The starting design was a nanobody directed at a gamma-glutamylcyclotransferase from Pseudomonadota.

Target sequence: MIPDTIFVYGTLRRDANSDMHQLLAKYAEFVDDATYQGKLYKVDYYPGAVPSDNPNDVVVQGEVYLLHQAEVALPLLDQYEEFGPEFPDPNEFIRKKQSVLLKNGRTVTAWVYIYNHPTEGLELIESANFIQQPL

Starting nanobody: QVQLVESGGGLVQAGGSLRLSCAASGFTSSVEYMHWYRQAPGKEREWVAAIQVTGGGTHYADSVKGRFTISRDNAKNTVYLQMNSLKPEDTAVYYCNVVEFTGARSFRWYWGQGTQVTVSS

Backbone model:
Amino acid sequence: MIPDTIFVYGTLRRDANSDMHQLLAKYAEFVDDATYQGKLYKVDYYPGAVPSDNPNDVVVQGEVYLLHQAEVALPLLDQYEEFGPEFPDPNEFIRKKQSVLLKNGRTVTAWVYIYNHPTEGLELIESANFIQQPL
Amino acid sequence: QVQLVESGGGLVQAGGSLRLSCAASGFTSSVEYMHWYRQAPGKEREWVAAIQVTGGGTHYADSVKGRFTISRDNAKNTVYLQMNSLKPEDTAVYYCNVVEFTGARSFRWYWGQGTQVTVSS
């Protein structure tokens, strides 16, 4: 059985905000740093990633975690991201399985919260790394 | 003001039972899960069980499955942990925990003061 994993690239990362990260960390174990083939936009104080097929894009930097109890963790993370039918449609983020590349060279399938609103007018984070953004 | 108050801890012989309670007050909406955690001396705090407020789904750590039962009183904001077949390894301070969501990416952790459970051989 392959346990559920999640890739996080924003406010849930371990160096972004310790309180927000603890929501993830109480249900998950760090696996590795990872990258995602996408684009990273500044939405507000938080980023949003969208998929990209362009291999020349700077890959989105993030972290992969193993979820101890996905049936508990995912509903909590969905509440955090306001994903689901109880939230305004279209949801700002949607949770999808995506391929990510671990720093150790392995590709894994992980849950990712994909930004689901238009990106026109949003600032592209050129480094594709939320942690390295100036405050 | 949100408050969580645990009770029901104590000293019990191995194989015995205890029932913990967590009385919760001061919450608004957007509480999805109520949790029990425990912390043994010199160890990190570990998750034990969760109950989903909507629908009543229950979840357990592998170390307690089949021995512990989490439940909730629908008429009160009170969660219970029925602990049967207790082992010395269950000795810990048990904490009630709630995550209250106040909007997107906005939440607060609430912890009770803890209640000591001691299981003697």

Residues are numbered sequentially along each chain, not by an antibody scheme. All structures and changes in binding described here were computed, not measured.

The nanobody sat against a mostly helical surface. In CDR3, its Phe101, Phe107 and Trp109 gathered around the target's Leu23, while its Arg105 reached a patch of tyrosines and glutamates. CDR1, CDR2 and the framework met the target's Tyr27 and the stretch from Gln69 to Leu76. Each mutant was made from the best design so far and compared with it.

## Phe101 to Tyr, Arg105 to Ile

The binder's Phe101 lay against the target's Leu23, Leu76, Gln79 and Tyr80. Its Arg105 touched Tyr46 and Tyr80, hydrogen-bonded to the former and the backbone of the latter, and formed salt bridges with Glu81 and Glu92.

With these substitutions, interaction with the target was predicted to be disfavoured. The mutant could not be placed reliably. A hydroxyl in a greasy site or the lost charge could each be responsible.

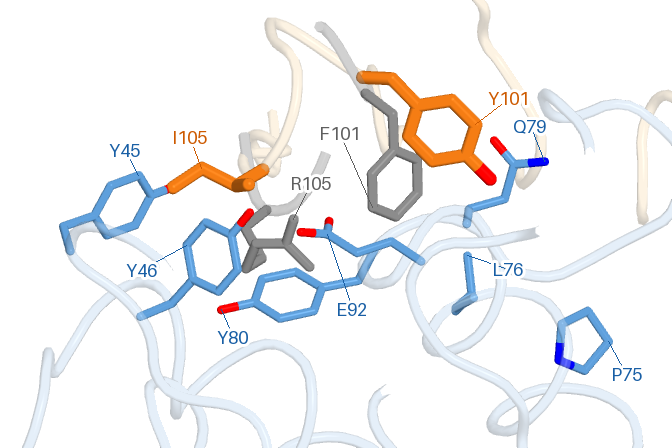
Phe101 to Tyr and Arg105 to Ile on the earlier pose near target Tyr46, Leu76 and Tyr80, with old side chains gray, new ones orange and target residues blue. The close-ups each come from a single predicted structure, whose polar contacts are dashed; the text follows the consensus of the predictions, so the two can differ.

## Phe101 to Leu

This substitution replaced only the ring lying between the target's Leu23, Leu76 and Tyr80. Against the best design so far, modelled binding was weaker. No dependable pose emerged, but leucine is smaller and lacks a flat face, so it may have filled the site less well.

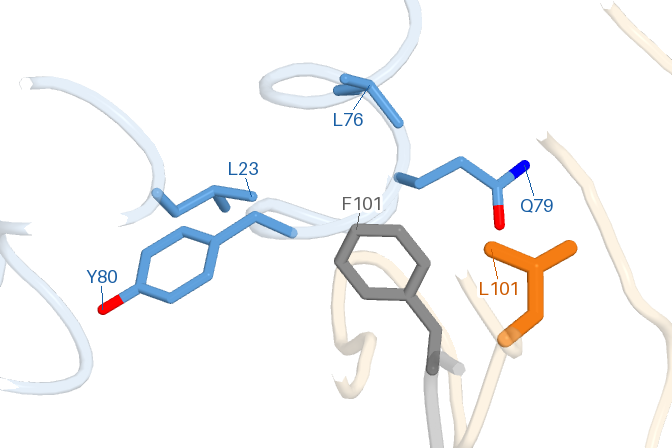
Phe101 to Leu on the earlier pose, among target Leu23, Leu76, Gln79 and Tyr80.

## Phe107 to Asn

The binder's Phe107 rested on the target's Met20, Leu23 and Tyr80. Asparagine there was a predicted loss for binding. Its contacts were uncertain, though a small polar amide would be expected to cover this hydrophobic patch poorly.

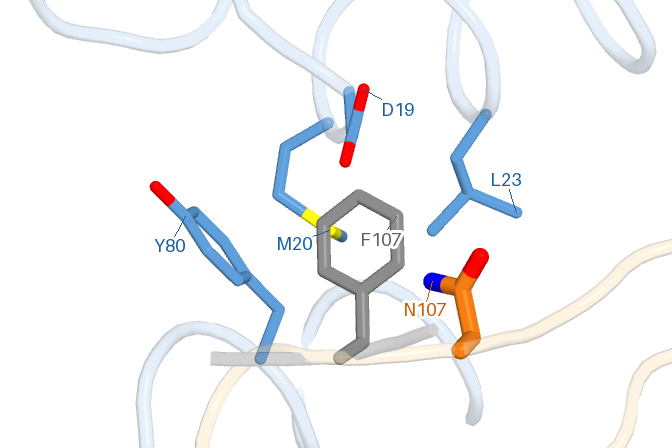
Phe107 to Asn beside target Met20, Leu23 and Tyr80.

## Phe101 to Tyr, Arg105 to Phe

Both binder residues touched the target's Tyr80, and Arg105 also paired with Glu81 and Glu92. This mutant was computed to underperform the best design so far, and its position was unresolved. Phenylalanine cannot form salt bridges, but the accompanying tyrosine may share the blame.

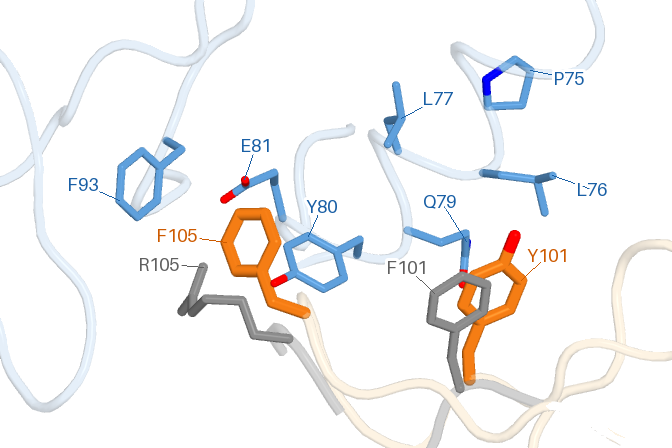
Phe101 to Tyr and Arg105 to Phe on the earlier pose, near target Leu76, Tyr80 and Glu81.

## Phe107 to Trp, Trp109 to Phe

The binder's Phe107 covered the target's Met20, Leu23 and Tyr80, and Trp109 covered Gln22, Leu23 and Lys26. Exchanging the rings was predicted to disfavour the interaction. No clear arrangement was found. Ring size may matter at either position, even when aromatic character is kept.

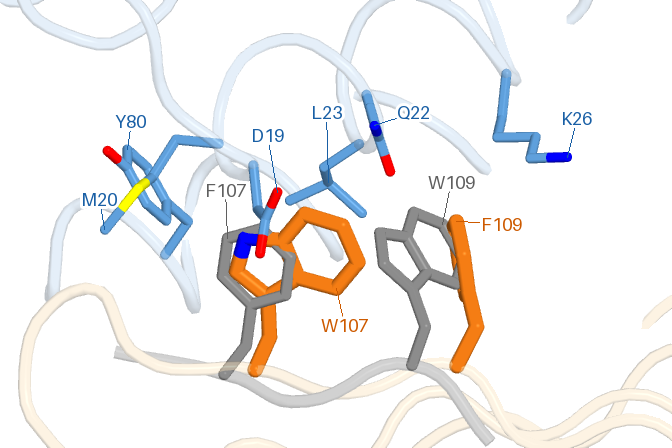
Phe107 to Trp and Trp109 to Phe near target Met20, Gln22, Leu23 and Lys26.

## Phe107 to His

Histidine put a different ring where the binder's Phe107 met the target's Met20, Leu23 and Tyr80. Predicted binding was weaker, with no trustworthy pose. Imidazole is probably too small or too polar for these neighbours.

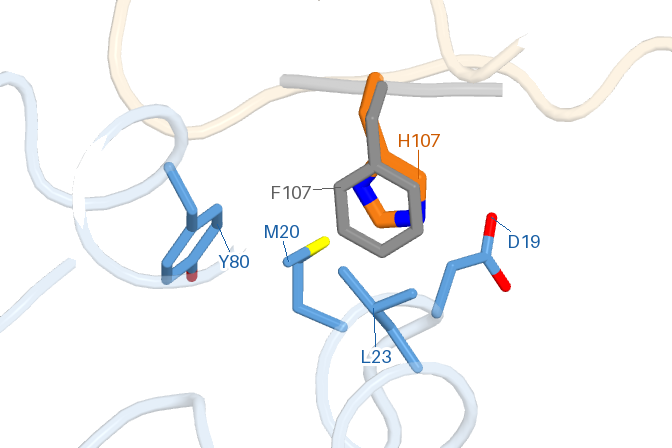
Phe107 to His beside target Met20, Leu23 and Tyr80.

## Arg105 to Leu

The binder's Arg105, which bridged the target's Glu81 and Glu92, was now changed alone. Leucine was a computed loss for binding. The complex was poorly defined, but the result suggested that hydrophobic contact with Tyr46 and Tyr80 could not replace arginine's polar bonds.

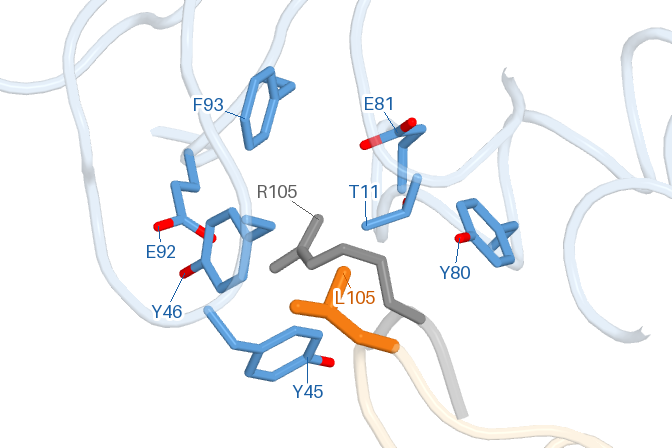
Arg105 to Leu on the earlier pose, near target Tyr46, Tyr80, Glu81 and Glu92.

## Arg105 to Met

Methionine resembles the flexible stalk that the binder's Arg105 laid along the target's Tyr46 and Tyr80. This mutant fell short of the best design so far in predicted binding. It found no settled placement, which again pointed to a need for the charged tip.

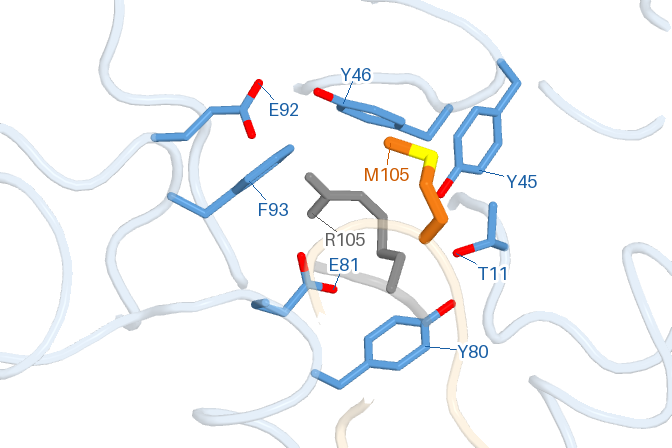
Arg105 to Met on the earlier pose, near target Tyr46, Tyr80, Glu81 and Glu92.

## Phe107 to Ile

Isoleucine kept a hydrophobic binder side chain facing the target's Met20, Leu23 and Tyr80. The modelled interaction was disfavoured, and the pose was unreliable. Taken with asparagine and histidine, this suggested that the patch needs a broad, flat and nonpolar partner.

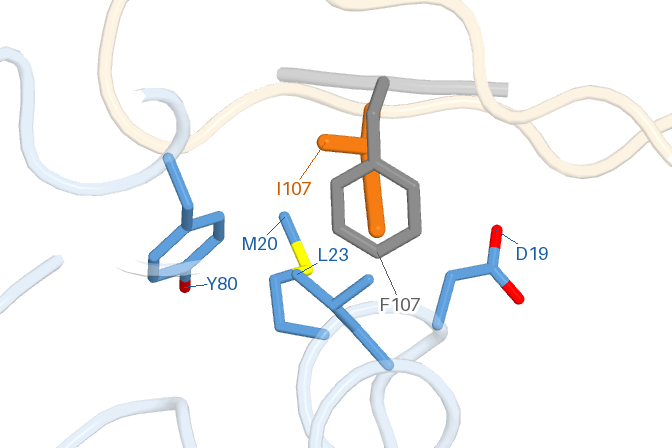
Phe107 to Ile beside target Met20, Leu23 and Tyr80.

## His59 to Asn, Ala104 to His

The binder's His59 touched the target's Glu71 and Val72, while Ala104 sat against Glu82 and made a backbone hydrogen bond to it. The mutant was predicted to bind more weakly. Its geometry remained uncertain, so lost packing at 59 could not be distinguished from crowding at 104.

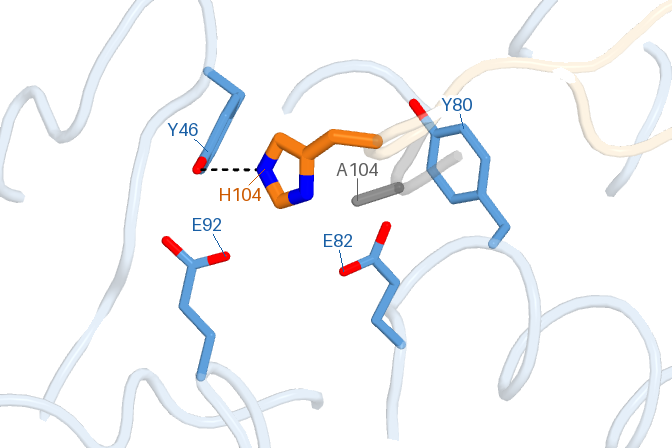
Ala104 to His near target Tyr46, Tyr80 and Glu82.

## Glu32 to Leu

The binder's Glu32, in CDR1, had no lasting contact with the target. Leucine was a large predicted gain for binding and was carried forward.

Leu32 made no lasting contact either, but its neighbours shifted. The binder's Val31 and Tyr33 reached the target's Gln79, with Tyr33 hydrogen-bonding to it, while His35 let go of Tyr27 and His59 of Val72. Removing a negative charge near an acidic target may have helped, as may resettling the loop.

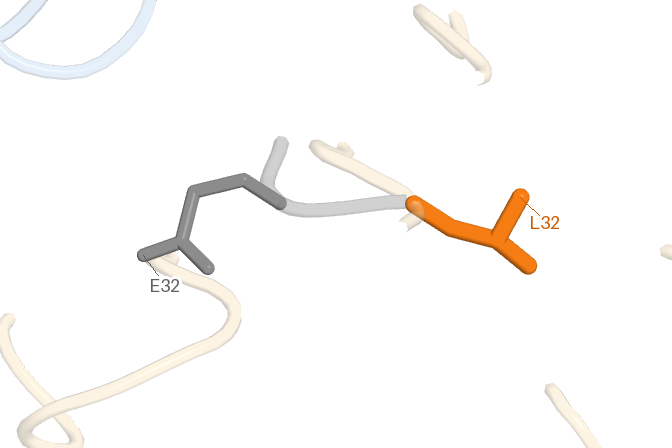
Glu32 to Leu, with no target residue near enough to be drawn.

## Arg105 to Tyr

In the Leu32 design, the binder's Arg105 still lay on the target's Tyr46 and Tyr80 and paired with Glu81 and Glu92. Tyrosine was computed to perform far worse, leaving no credible pose. A neutral ring, even with a hydroxyl, apparently could not stand in for the cation.

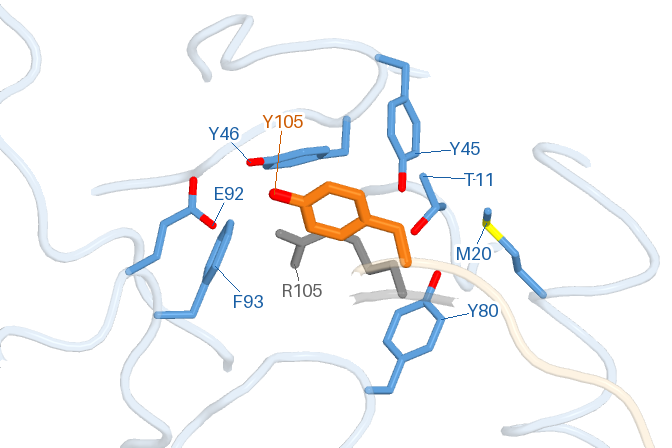
Arg105 to Tyr on the earlier pose, near target Tyr46, Tyr80 and Glu92.

## Val99 to Met, Arg105 to Val

The binder's Val99 now touched the target's Leu76, and Arg105 held both salt bridges. With this pair, the predicted interaction was strongly disfavoured and could not be modelled with confidence. Losing arginine was a plausible cause, leaving the effect of Met99 unknown.

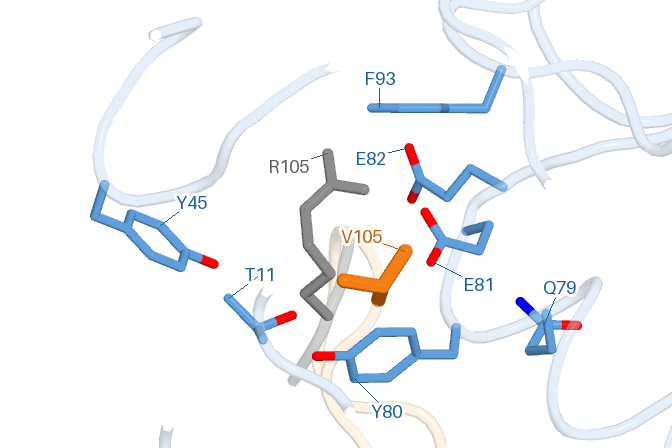
Arg105 to Val on the earlier pose, near target Tyr80, Glu81 and Glu82.

## Tyr33 to Phe

The binder's Tyr33 lay on the target's Pro75, Leu76 and Gln79, with a hydrogen bond to Gln79. The mutant was predicted to bind more tightly and became the best design so far.

Phe33 kept the packing without that bond. The binder's His35 gained contact with Val72, while Tyr37 lost its hydrogen bond to Tyr27 and Arg105 its salt bridge to Glu92. A fully nonpolar ring probably suited the proline and leucine better.

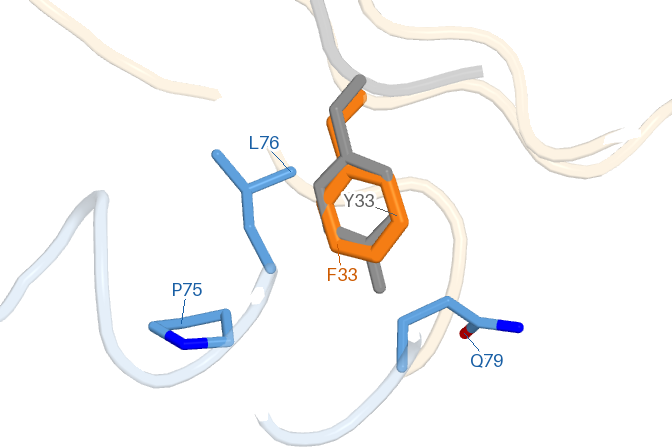
Tyr33 to Phe against target Pro75, Leu76 and Gln79.

## Thr54 to Asp, Gly57 to Asp

In CDR2, the binder's Thr54 only grazed the target's Glu86, and Gly57 had no persistent partner. The pair was a computed gain for binding and was kept. Neither aspartate held on to the target, so the contacts did not explain the gain, and neither can be credited alone.

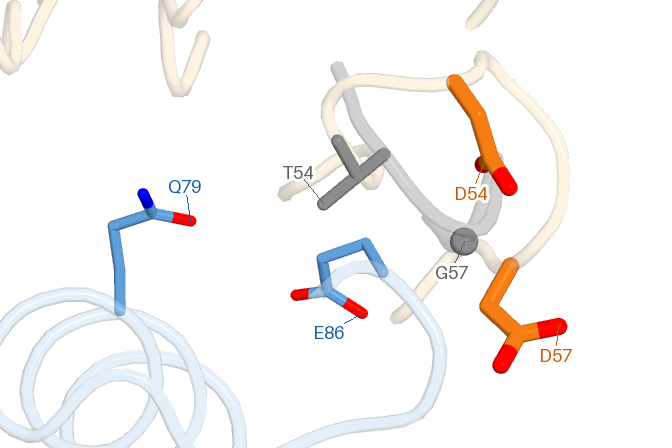
Thr54 to Asp and Gly57 to Asp, with target Gln79 and Glu86.

## Arg105 to Ile, Trp109 to Phe

By now the binder's Arg105 touched the target's Tyr45, Tyr46 and Tyr80 and paired with Glu81. Trp109 lay on Gln22, Leu23, Lys26 and Tyr27, hydrogen-bonding to the last.

This mutant fell far below the best design so far in predicted binding and had no well-defined pose. It gave up both the charge and the indole's hydrogen-bond donor, and either could have mattered.

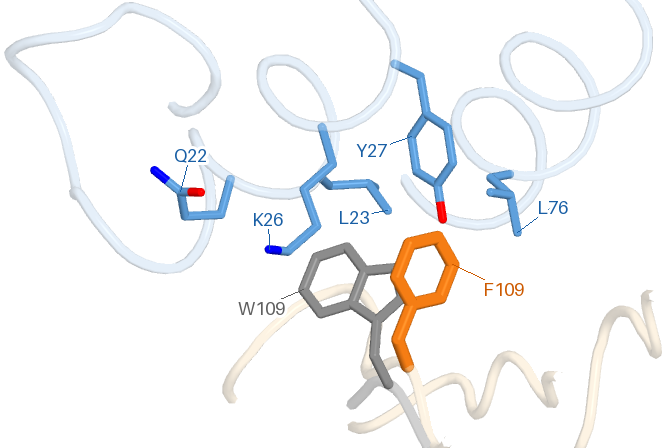
Trp109 to Phe on the earlier pose, near target Gln22, Leu23, Lys26 and Tyr27.

## Met34 to Val, Val99 to Ile

The binder's Met34 made no stable target contact, and Val99 touched the target's Leu76. These substitutions were predicted to favour the interaction, and both were retained.

Ile99 stayed on Leu76, and Val34 remained out of contact. The binder's Leu32 now reached Pro75 and Leu76, and Phe33 reached Val72, while Val31 and Phe33 left Gln79 and His35 left Val72. Together, the substitutions may have seated CDR1 more snugly on the helix's hydrophobic face.

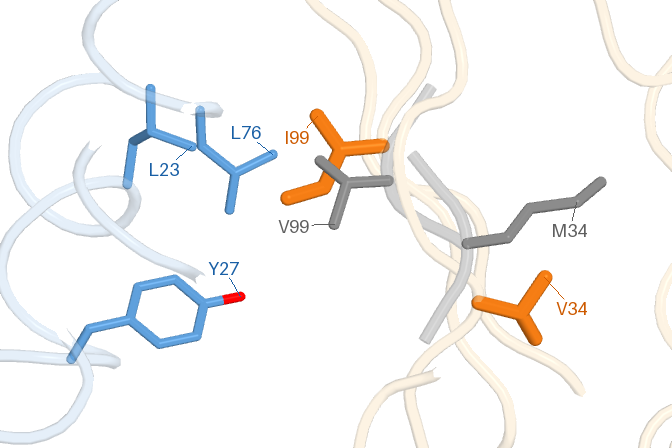
Met34 to Val and Val99 to Ile, with target Leu23, Tyr27 and Leu76.

## The resulting design

The best design overall carried Leu32, Phe33, Val34, Asp54, Asp57 and Ile99. It was predicted to bind far better than the start, with a confidently modelled interface.

Final nanobody: QVQLVESGGGLVQAGGSLRLSCAASGFTSSVLFVHWYRQAPGKEREWVAAIQVDGGDTHYADSVKGRFTISRDNAKNTVYLQMNSLKPEDTAVYYCNVIEFTGARSFRWYWGQGTQVTVSS

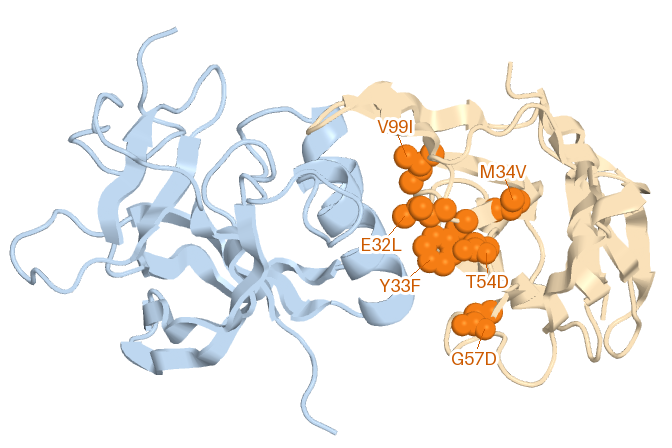
The final complex, with the target pale blue, the binder pale orange and the changed side chains as orange spheres.

The predictions favoured a binder with phenylalanines at 101 and 107 over the target's Leu23 and Tyr80, and arginine at 105 beside Tyr46, Glu81 and Glu92. They also favoured nonpolar side chains along the target's Val72, Pro75 and Leu76, supplied by Leu32, Phe33 and Ile99. The binder's Trp109, His59 and Ala104 completed the contact along with His35 and framework aromatics, although none was changed alone. The aspartates in CDR2 helped as a pair for unclear reasons.

On these predictions, the choices to avoid are an uncharged residue at 105, smaller or polar replacements for the CDR3 phenylalanines, and glutamate at 32.